# Tuning a nanobody against a cyanovirin-N domain protein

The target is a cyanovirin-N domain-containing protein from Trichoderma. Its site consists mostly of strands, where acidic side chains lie among leucine and valine, with adjoining loops and a little helix.

Target sequence: MAFSQTAQDFRLDGSLLVATVATEAGDWVESVLDINEYIGNNDGFFEFGGSGIFDSVDVESWRLEGPLLITSLYRLDGSLAEEQVINLDDYIGNQDGVLVFNY

Starting nanobody: EVQLVESGGGLVQAGDSLRLSCTASGRTSGLNFVAWFRQAPGKEREFVSVITRLLGRTDYADSVRGRFSISADSAKNTVYLQMNSLKPEDTAVYYCAVGRRFSRDPEKAGSYMDHWGQGTQVTVSS

Predicted structure:
Amino acid sequence: MAFSQTAQDFRLDGSLLVATVATEAGDWVESVLDINEYIGNNDGFFEFGGSGIFDSVDVESWRLEGPLLITSLYRLDGSLAEEQVINLDDYIGNQDGVLVFNY
Amino acid sequence: EVQLVESGGGLVQAGDSLRLSCTASGRTSGLNFVAWFRQAPGKEREFVSVITRLLGRTDYADSVRGRFSISADSAKNTVYLQMNSLKPEDTAVYYCAVGRRFSRDPEKAGSYMDHWGQGTQVTVSS
């Protein structure tokens, strides 16, 4: 877990988490994980095990603060929910230089 | 299992162009990095170019920057290396490789690739 503990840097690019992380040999490599494959939007709330969350975020609010993913999500009725936060370190790890998602 | 097949190599004269192709078959899920390497006689294999499939971002070794261009056609599961203004120094076996991660250190880039093609010979006569 806790991918950020072995990362030099990381950022969002659309739905993608892009990071430079350490391998077991101590080398730094780039790895990419698509958050859309693992997290969805359930009527304005994060849905782990869902998919496609980036399709219904307020793009201007979609950001990282450290390993914290922050965003407002659109509800089914089209209204915008308040900003919500998840800690990606609780779900994303680094396995020998490859970002992996577990929940 | 992933298999990579390179094609498009050949014998050309200095200043000519060639386009190499790398076609992947099998399961490519998670293999975001597609790269070209080359190995000249008596030299170690060296990084040439990389493209990220999901982002479309490219990078090049300094020796080929401005002359070579990497691109992808996802419908054909194929990556291309367009090689312009070829020089005798470009003579090498060119290899396609794919990986789940990519080292920007040119000396280590090859060791983190997960699958390799068999290579295609490019010969540039003076």

All structures and outcomes here are computed predictions, not laboratory measurements. Numbering runs sequentially along each chain rather than following an antibody scheme, and residues belong to the binder unless marked as the target's. Each variant is compared with the parent sequence, the best design so far, which changes only where stated.

## Variant 1

Problem: Is L55W+F102H+Y112H predicted to mature affinity?

Solution: No, it erodes affinity sharply. In the parent, L55 in CDR2 rests on target D13 and L16. In CDR3, F102 pairs backbones with target E30, and Y112 hydrogen-bonds to target T23 and D27. The variant cannot be placed reliably, and no single mutation can be blamed.

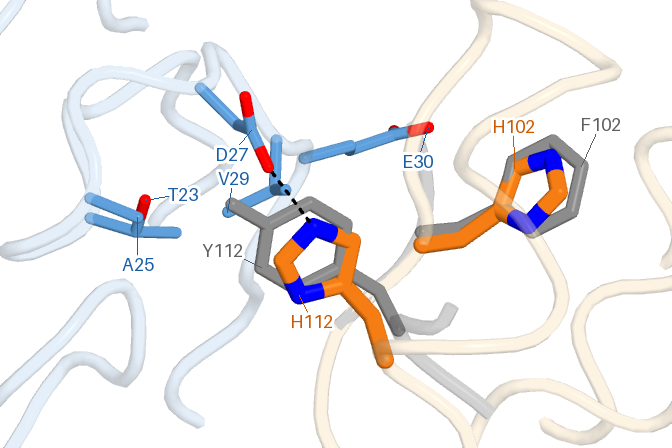
Y112H and F102H near target T23, D27 and E30, with old side chains gray, new ones orange and target residues blue. In every panel, a dashed line is a polar contact in that particular model; the description keeps to bonds found in a majority of the models.

## Variant 2

Problem: Does S103Q+K108R favour or disfavour modelled binding?

Solution: It strongly disfavours it. In CDR3, Q103 gains a hydrogen bond to the backbone of target W28. R108 keeps lysine's salt bridge to target D27 but loses its packing there. These small shifts hardly explain so large a drop.

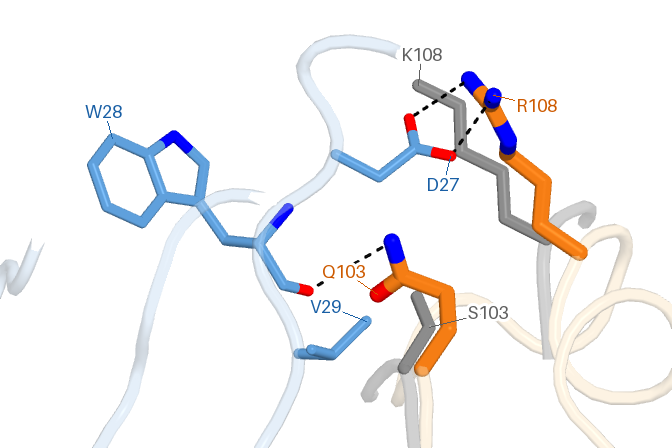
S103Q and K108R beside target D27, W28 and V29.

## Variant 3

Problem: Would you expect a stronger or weaker binder from L55P+S103Y?

Solution: Weaker, by prediction. Y103 settles against target D27, W28 and V29, where serine makes little contact. However, P55 gives up target L16, and R101 loses its salt bridge and hydrogen bond to target D96. The losses plausibly outweigh the gains.

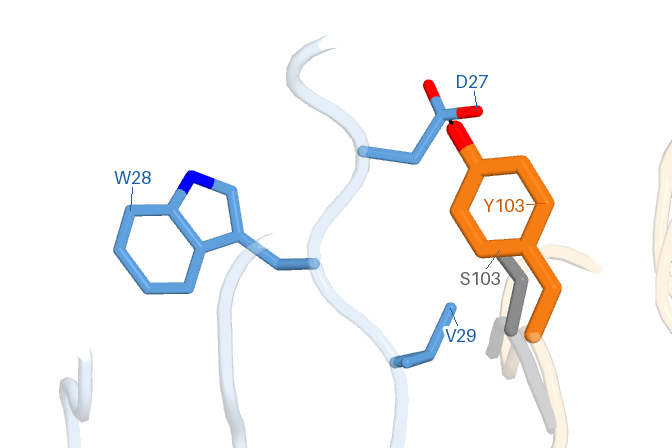
S103Y beside target D27, W28 and V29.

## Variant 4

Problem: How does Y112W rate for predicted binding?

Solution: Very harmful, most likely. Tyrosine lies against target T23, D27 and V29, hydrogen-bonding to the first two. With tryptophan, no dependable binding arrangement emerges, suggesting that this spot cannot accommodate the larger double ring.

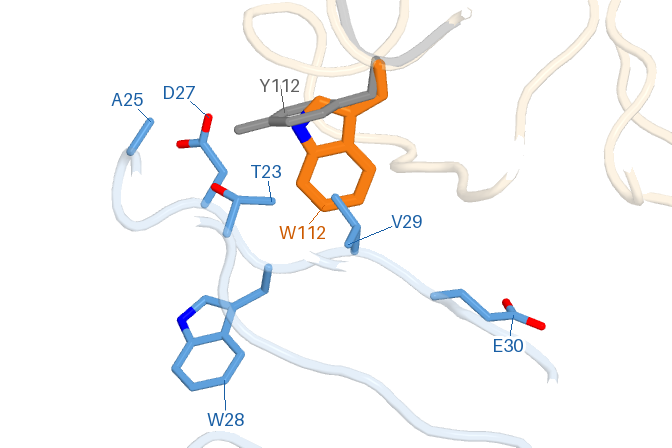
Y112W laid onto the parent's pose, near target T23, D27 and V29.

## Variant 5

Problem: Is F102Q modelled as a better, worse or equivalent binder?

Solution: Equivalent. Glutamine preserves the backbone hydrogen bond with target E30, which apparently needs no aromatic side chain. R104 picks up contacts with target T20 and W28 without evident benefit. F102 stays.

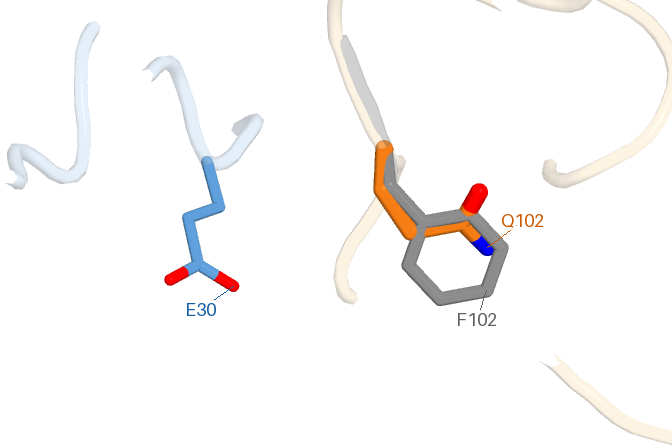
F102Q beside target E30.

## Variant 6

Problem: Does F33Y+R57F+S103G weaken predicted binding?

Solution: Yes, greatly. In CDR1, Y33 adds hydrogen bonds to target E30 but stops packing against target S31. In CDR2, F57 loses arginine's salt bridge to target D13 and finds no lasting partner. G103, like serine, only grazes the surface. The lost bridge may matter, but its effect is not isolated.

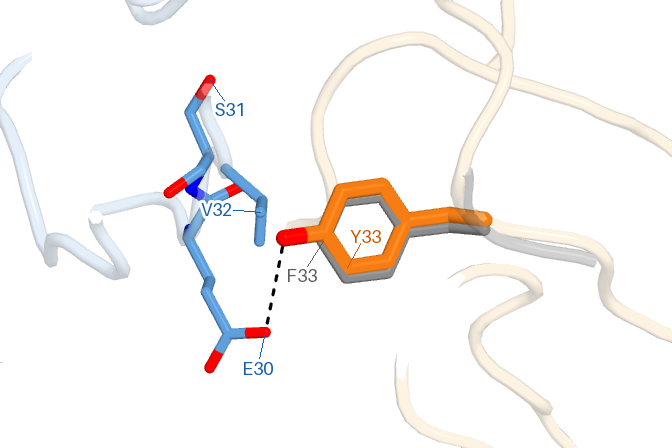
F33Y near target E30, S31 and V32.

## Variant 7

Problem: Would L55R count as affinity-maturing?

Solution: No, predicted affinity falls steeply. Leucine sits on target D13 and L16, whereas the arginine variant has no trustworthy placement. Another positive charge may be unwelcome where binder R57 already lies close to target R11.

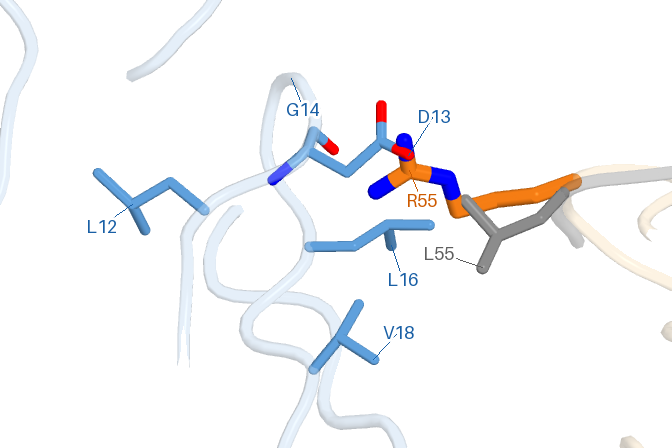
L55R laid onto the parent's pose, near target D13, L16 and V18.

## Variant 8

Problem: Is binding expected to be favoured or disfavoured by L54N+Y112D?

Solution: Heavily disfavoured. The binder's position becomes uncertain. Both mutations remove side chains that pack in the parent, L54 against target L16 and Y112 against target T23, D27 and V29. Aspartate might also repel target D27.

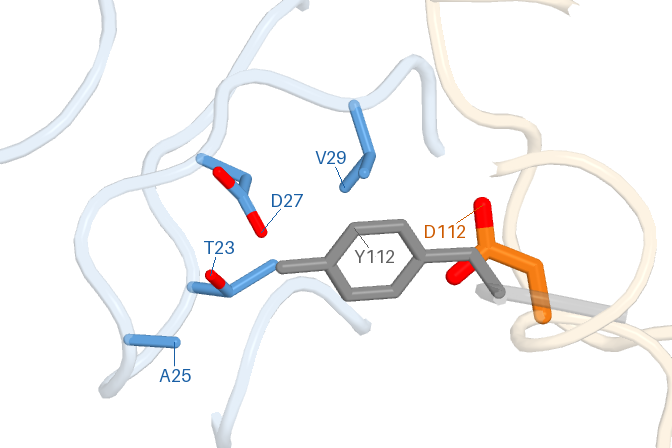
Y112D near target T23, D27 and V29.

## Variant 9

Problem: Does S29F+N32Y give a stronger or weaker binder?

Solution: Stronger, as computed. These CDR1 positions previously offer almost no contact. Now F29 leans on target E37, while Y32 and its neighbour F33 both meet target V32. The rings probably broaden the interface, though their separate contributions are unknown. Both mutations enter the parent sequence.

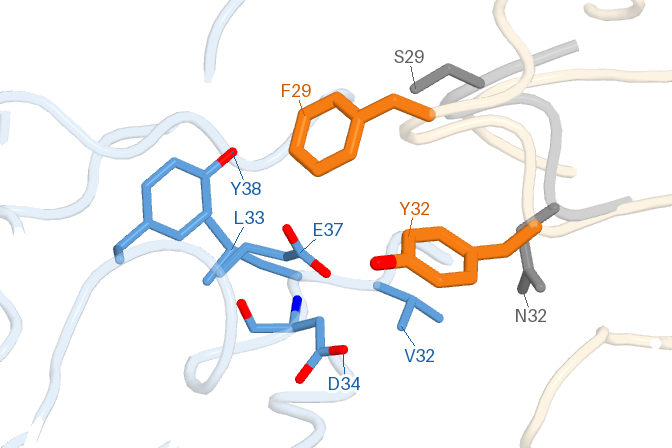
N32Y and S29F near target V32, D34, E37 and Y38.

## Variant 10

Problem: Rate R104W for its effect on modelled binding.

Solution: Beneficial, most likely. This CDR3 position trades a salt bridge with target E30 for a hydrogen bond and packing against the same residue. Tryptophan may suit it by combining a hydrogen-bond donor with a broad ring surface. R104W joins the parent sequence.

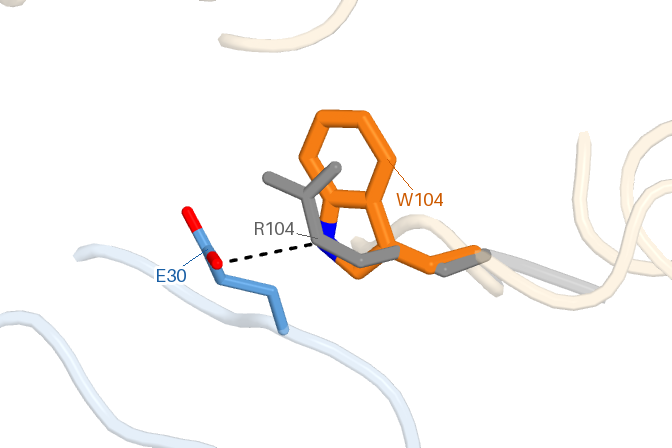
R104W beside target E30.

## Variant 11

Problem: Evaluate Y32R+Y112F: better binder, worse binder or equivalent?

Solution: A worse binder, in the prediction. R32 exchanges packing on target V32 for a salt bridge with target E37. F112 retains the ring's contacts but, lacking a hydroxyl, loses the hydrogen bonds to target T23 and D27. Either change could be responsible.

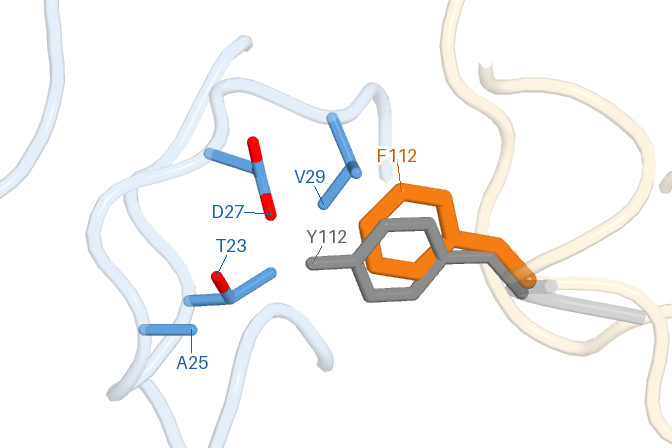
Y112F near target T23, D27 and V29.

## Variant 12

Problem: Is L54Y+R101K+S103R expected to weaken binding?

Solution: Yes, by a wide margin. Y54 extends to target V18, E30 and V32, and R103 forms a salt bridge with target D27. Yet K101 lacks arginine's bridge to target D96, and L55 leaves target L16 and V18. The new contacts seem a poor exchange for the old.

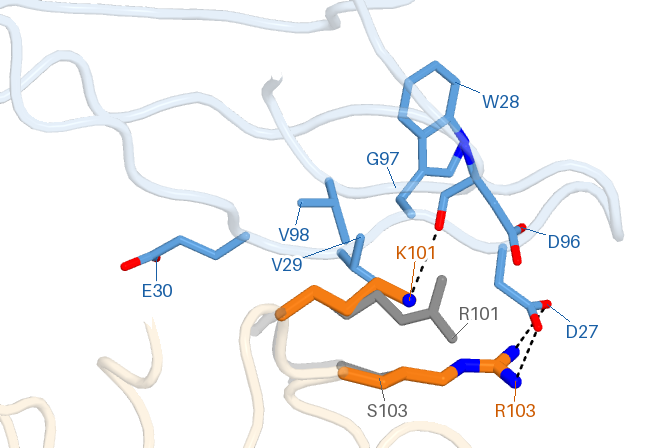
R101K and S103R near target D27, V29 and D96.

## Variant 13

Problem: Does L55T+R101S+F102M mature computed affinity?

Solution: No, it erodes it severely. T55 only brushes target D13, L16 and V18, which leucine covers, and S101 loses arginine's bonds to target D96. M102 maintains the backbone pairing with target E30, so the two shortened side chains are the likelier causes.

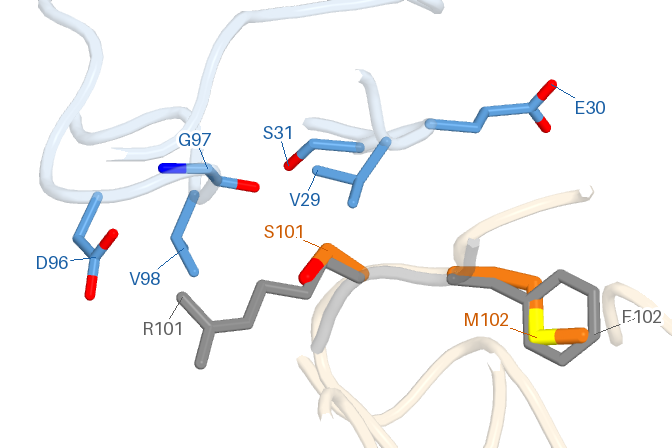
R101S and F102M near target V29, E30, D96 and G97.

## Variant 14

Problem: Does L55I+Y112F favour or disfavour predicted binding?

Solution: It disfavours it. I55 keeps target L16 but swaps target D13 and V18 for V32, while L54 loses its contact. F112 again forfeits tyrosine's hydrogen bonds. Both F112 variants do worse, hinting that the hydroxyl matters, although each carries another mutation.

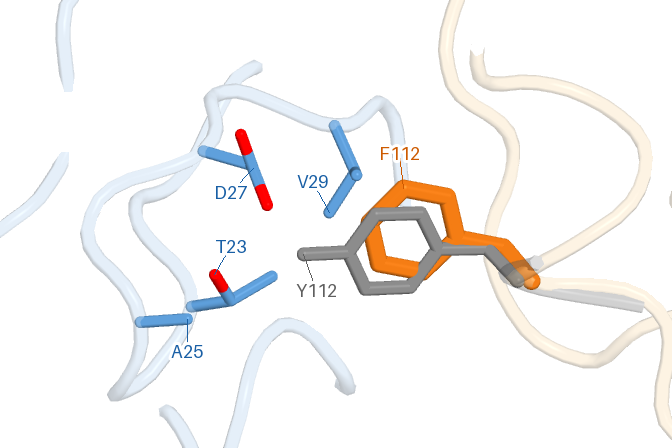
Y112F beside target T23, A25, D27 and V29.

## Variant 15

Problem: Would L54W make a stronger or weaker binder?

Solution: Neither; modelled binding is comparable. Leucine touches only target L16, while tryptophan also covers target D13, V18 and V32 and hydrogen-bonds to the aspartate. Neighbouring L55 loses target D13 and L16, which may cancel the gain. The parent sequence keeps L54.

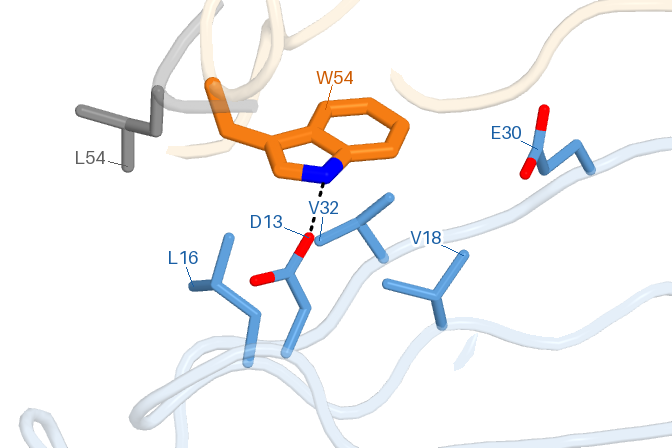
L54W near target D13, L16, V18 and V32.

## Variant 16

Problem: How would you rate S111V for predicted binding?

Solution: Neutral, most likely. Neither serine nor valine at this CDR3 position makes a persistent contact with the target, and the parent sequence is unchanged.

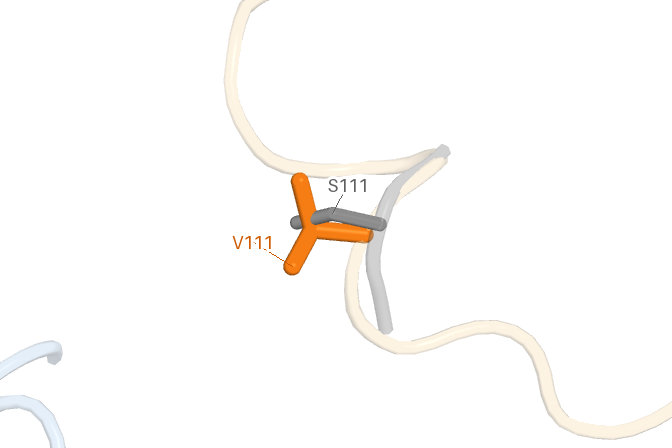
S111V, with no target residue close enough to draw.

## Variant 17

Problem: Is L54W+L55E+S111V predicted to bind better, worse or equivalently?

Solution: Better. W54 again spreads over target D13, L16, V18 and V32, and V111 stays out of contact. E55 replaces leucine's packing with a salt bridge to target R11, despite lying near acidic target D13 and E30. Since the other two mutations are neutral singly, glutamate probably helps once tryptophan takes over the packing, but L55E is never tested alone. All three carry forward.

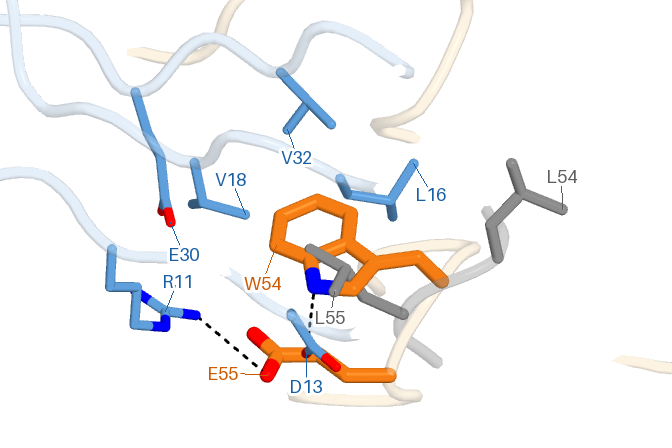
L54W and L55E near target R11, D13, L16, V18 and E30.

## Variant 18

Problem: Does F33Y+F102P weaken modelled binding?

Solution: Yes, drastically. In the parent, F33 rests on target E30 and V32, and F102 pairs backbones with target E30. The variant yields no credible complex. Proline lacks a backbone NH and restricts loop shape, so it could break that pairing, though F33Y may also contribute.

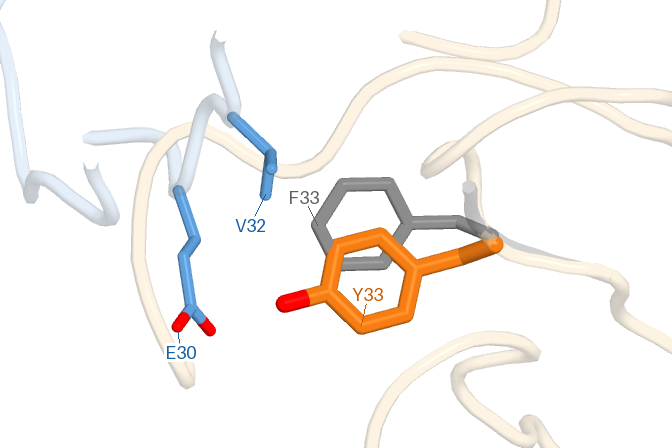
F33Y laid onto the parent's pose, beside target E30 and V32.

## The resulting design

Variant 17 is the best overall, carrying S29F+N32Y+L54W+L55E+R104W+S111V. It is predicted to bind far better than the starting nanobody, with a confidently modelled interface.

Final sequence: EVQLVESGGGLVQAGDSLRLSCTASGRTFGLYFVAWFRQAPGKEREFVSVITRWEGRTDYADSVRGRFSISADSAKNTVYLQMNSLKPEDTAVYYCAVGRRFSWDPEKAGVYMDHWGQGTQVTVSS

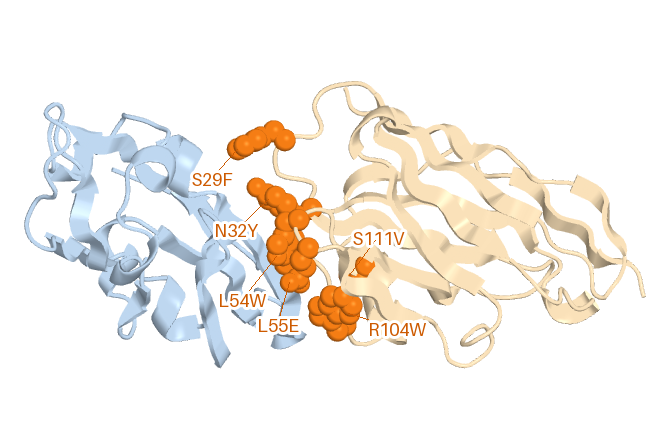
The final complex, with the target pale blue, the binder pale orange and side chains that differ from the start as orange spheres.

## What this target wants

In CDR1, the predictions favour aromatic rings: F29 against target E37, with Y32 and F33 around target V32. In CDR2, they favour W54 over the hydrophobic patch of target L16, V18 and V32, combined with acidic E55 facing target R11. R57 supplies a salt bridge, now to target E30.

In CDR3, they favour W104 donating a hydrogen bond to target E30, and keeping R101 and K108 as positive partners for target D96 and D27. Tyrosine is the best residue tried at 112, apparently for both its ring size and its hydroxyl. Position 102 contacts the target through its backbone and tolerates glutamine, while V111 has no demonstrated benefit.

The clearest mutations to avoid are Y112W and L55R, each predicted to be very damaging alone. F33Y, F102P and replacements of R101 or S103 also look unfavourable, though they appear only alongside other mutations. Added contacts seem to help only when they outweigh those they displace.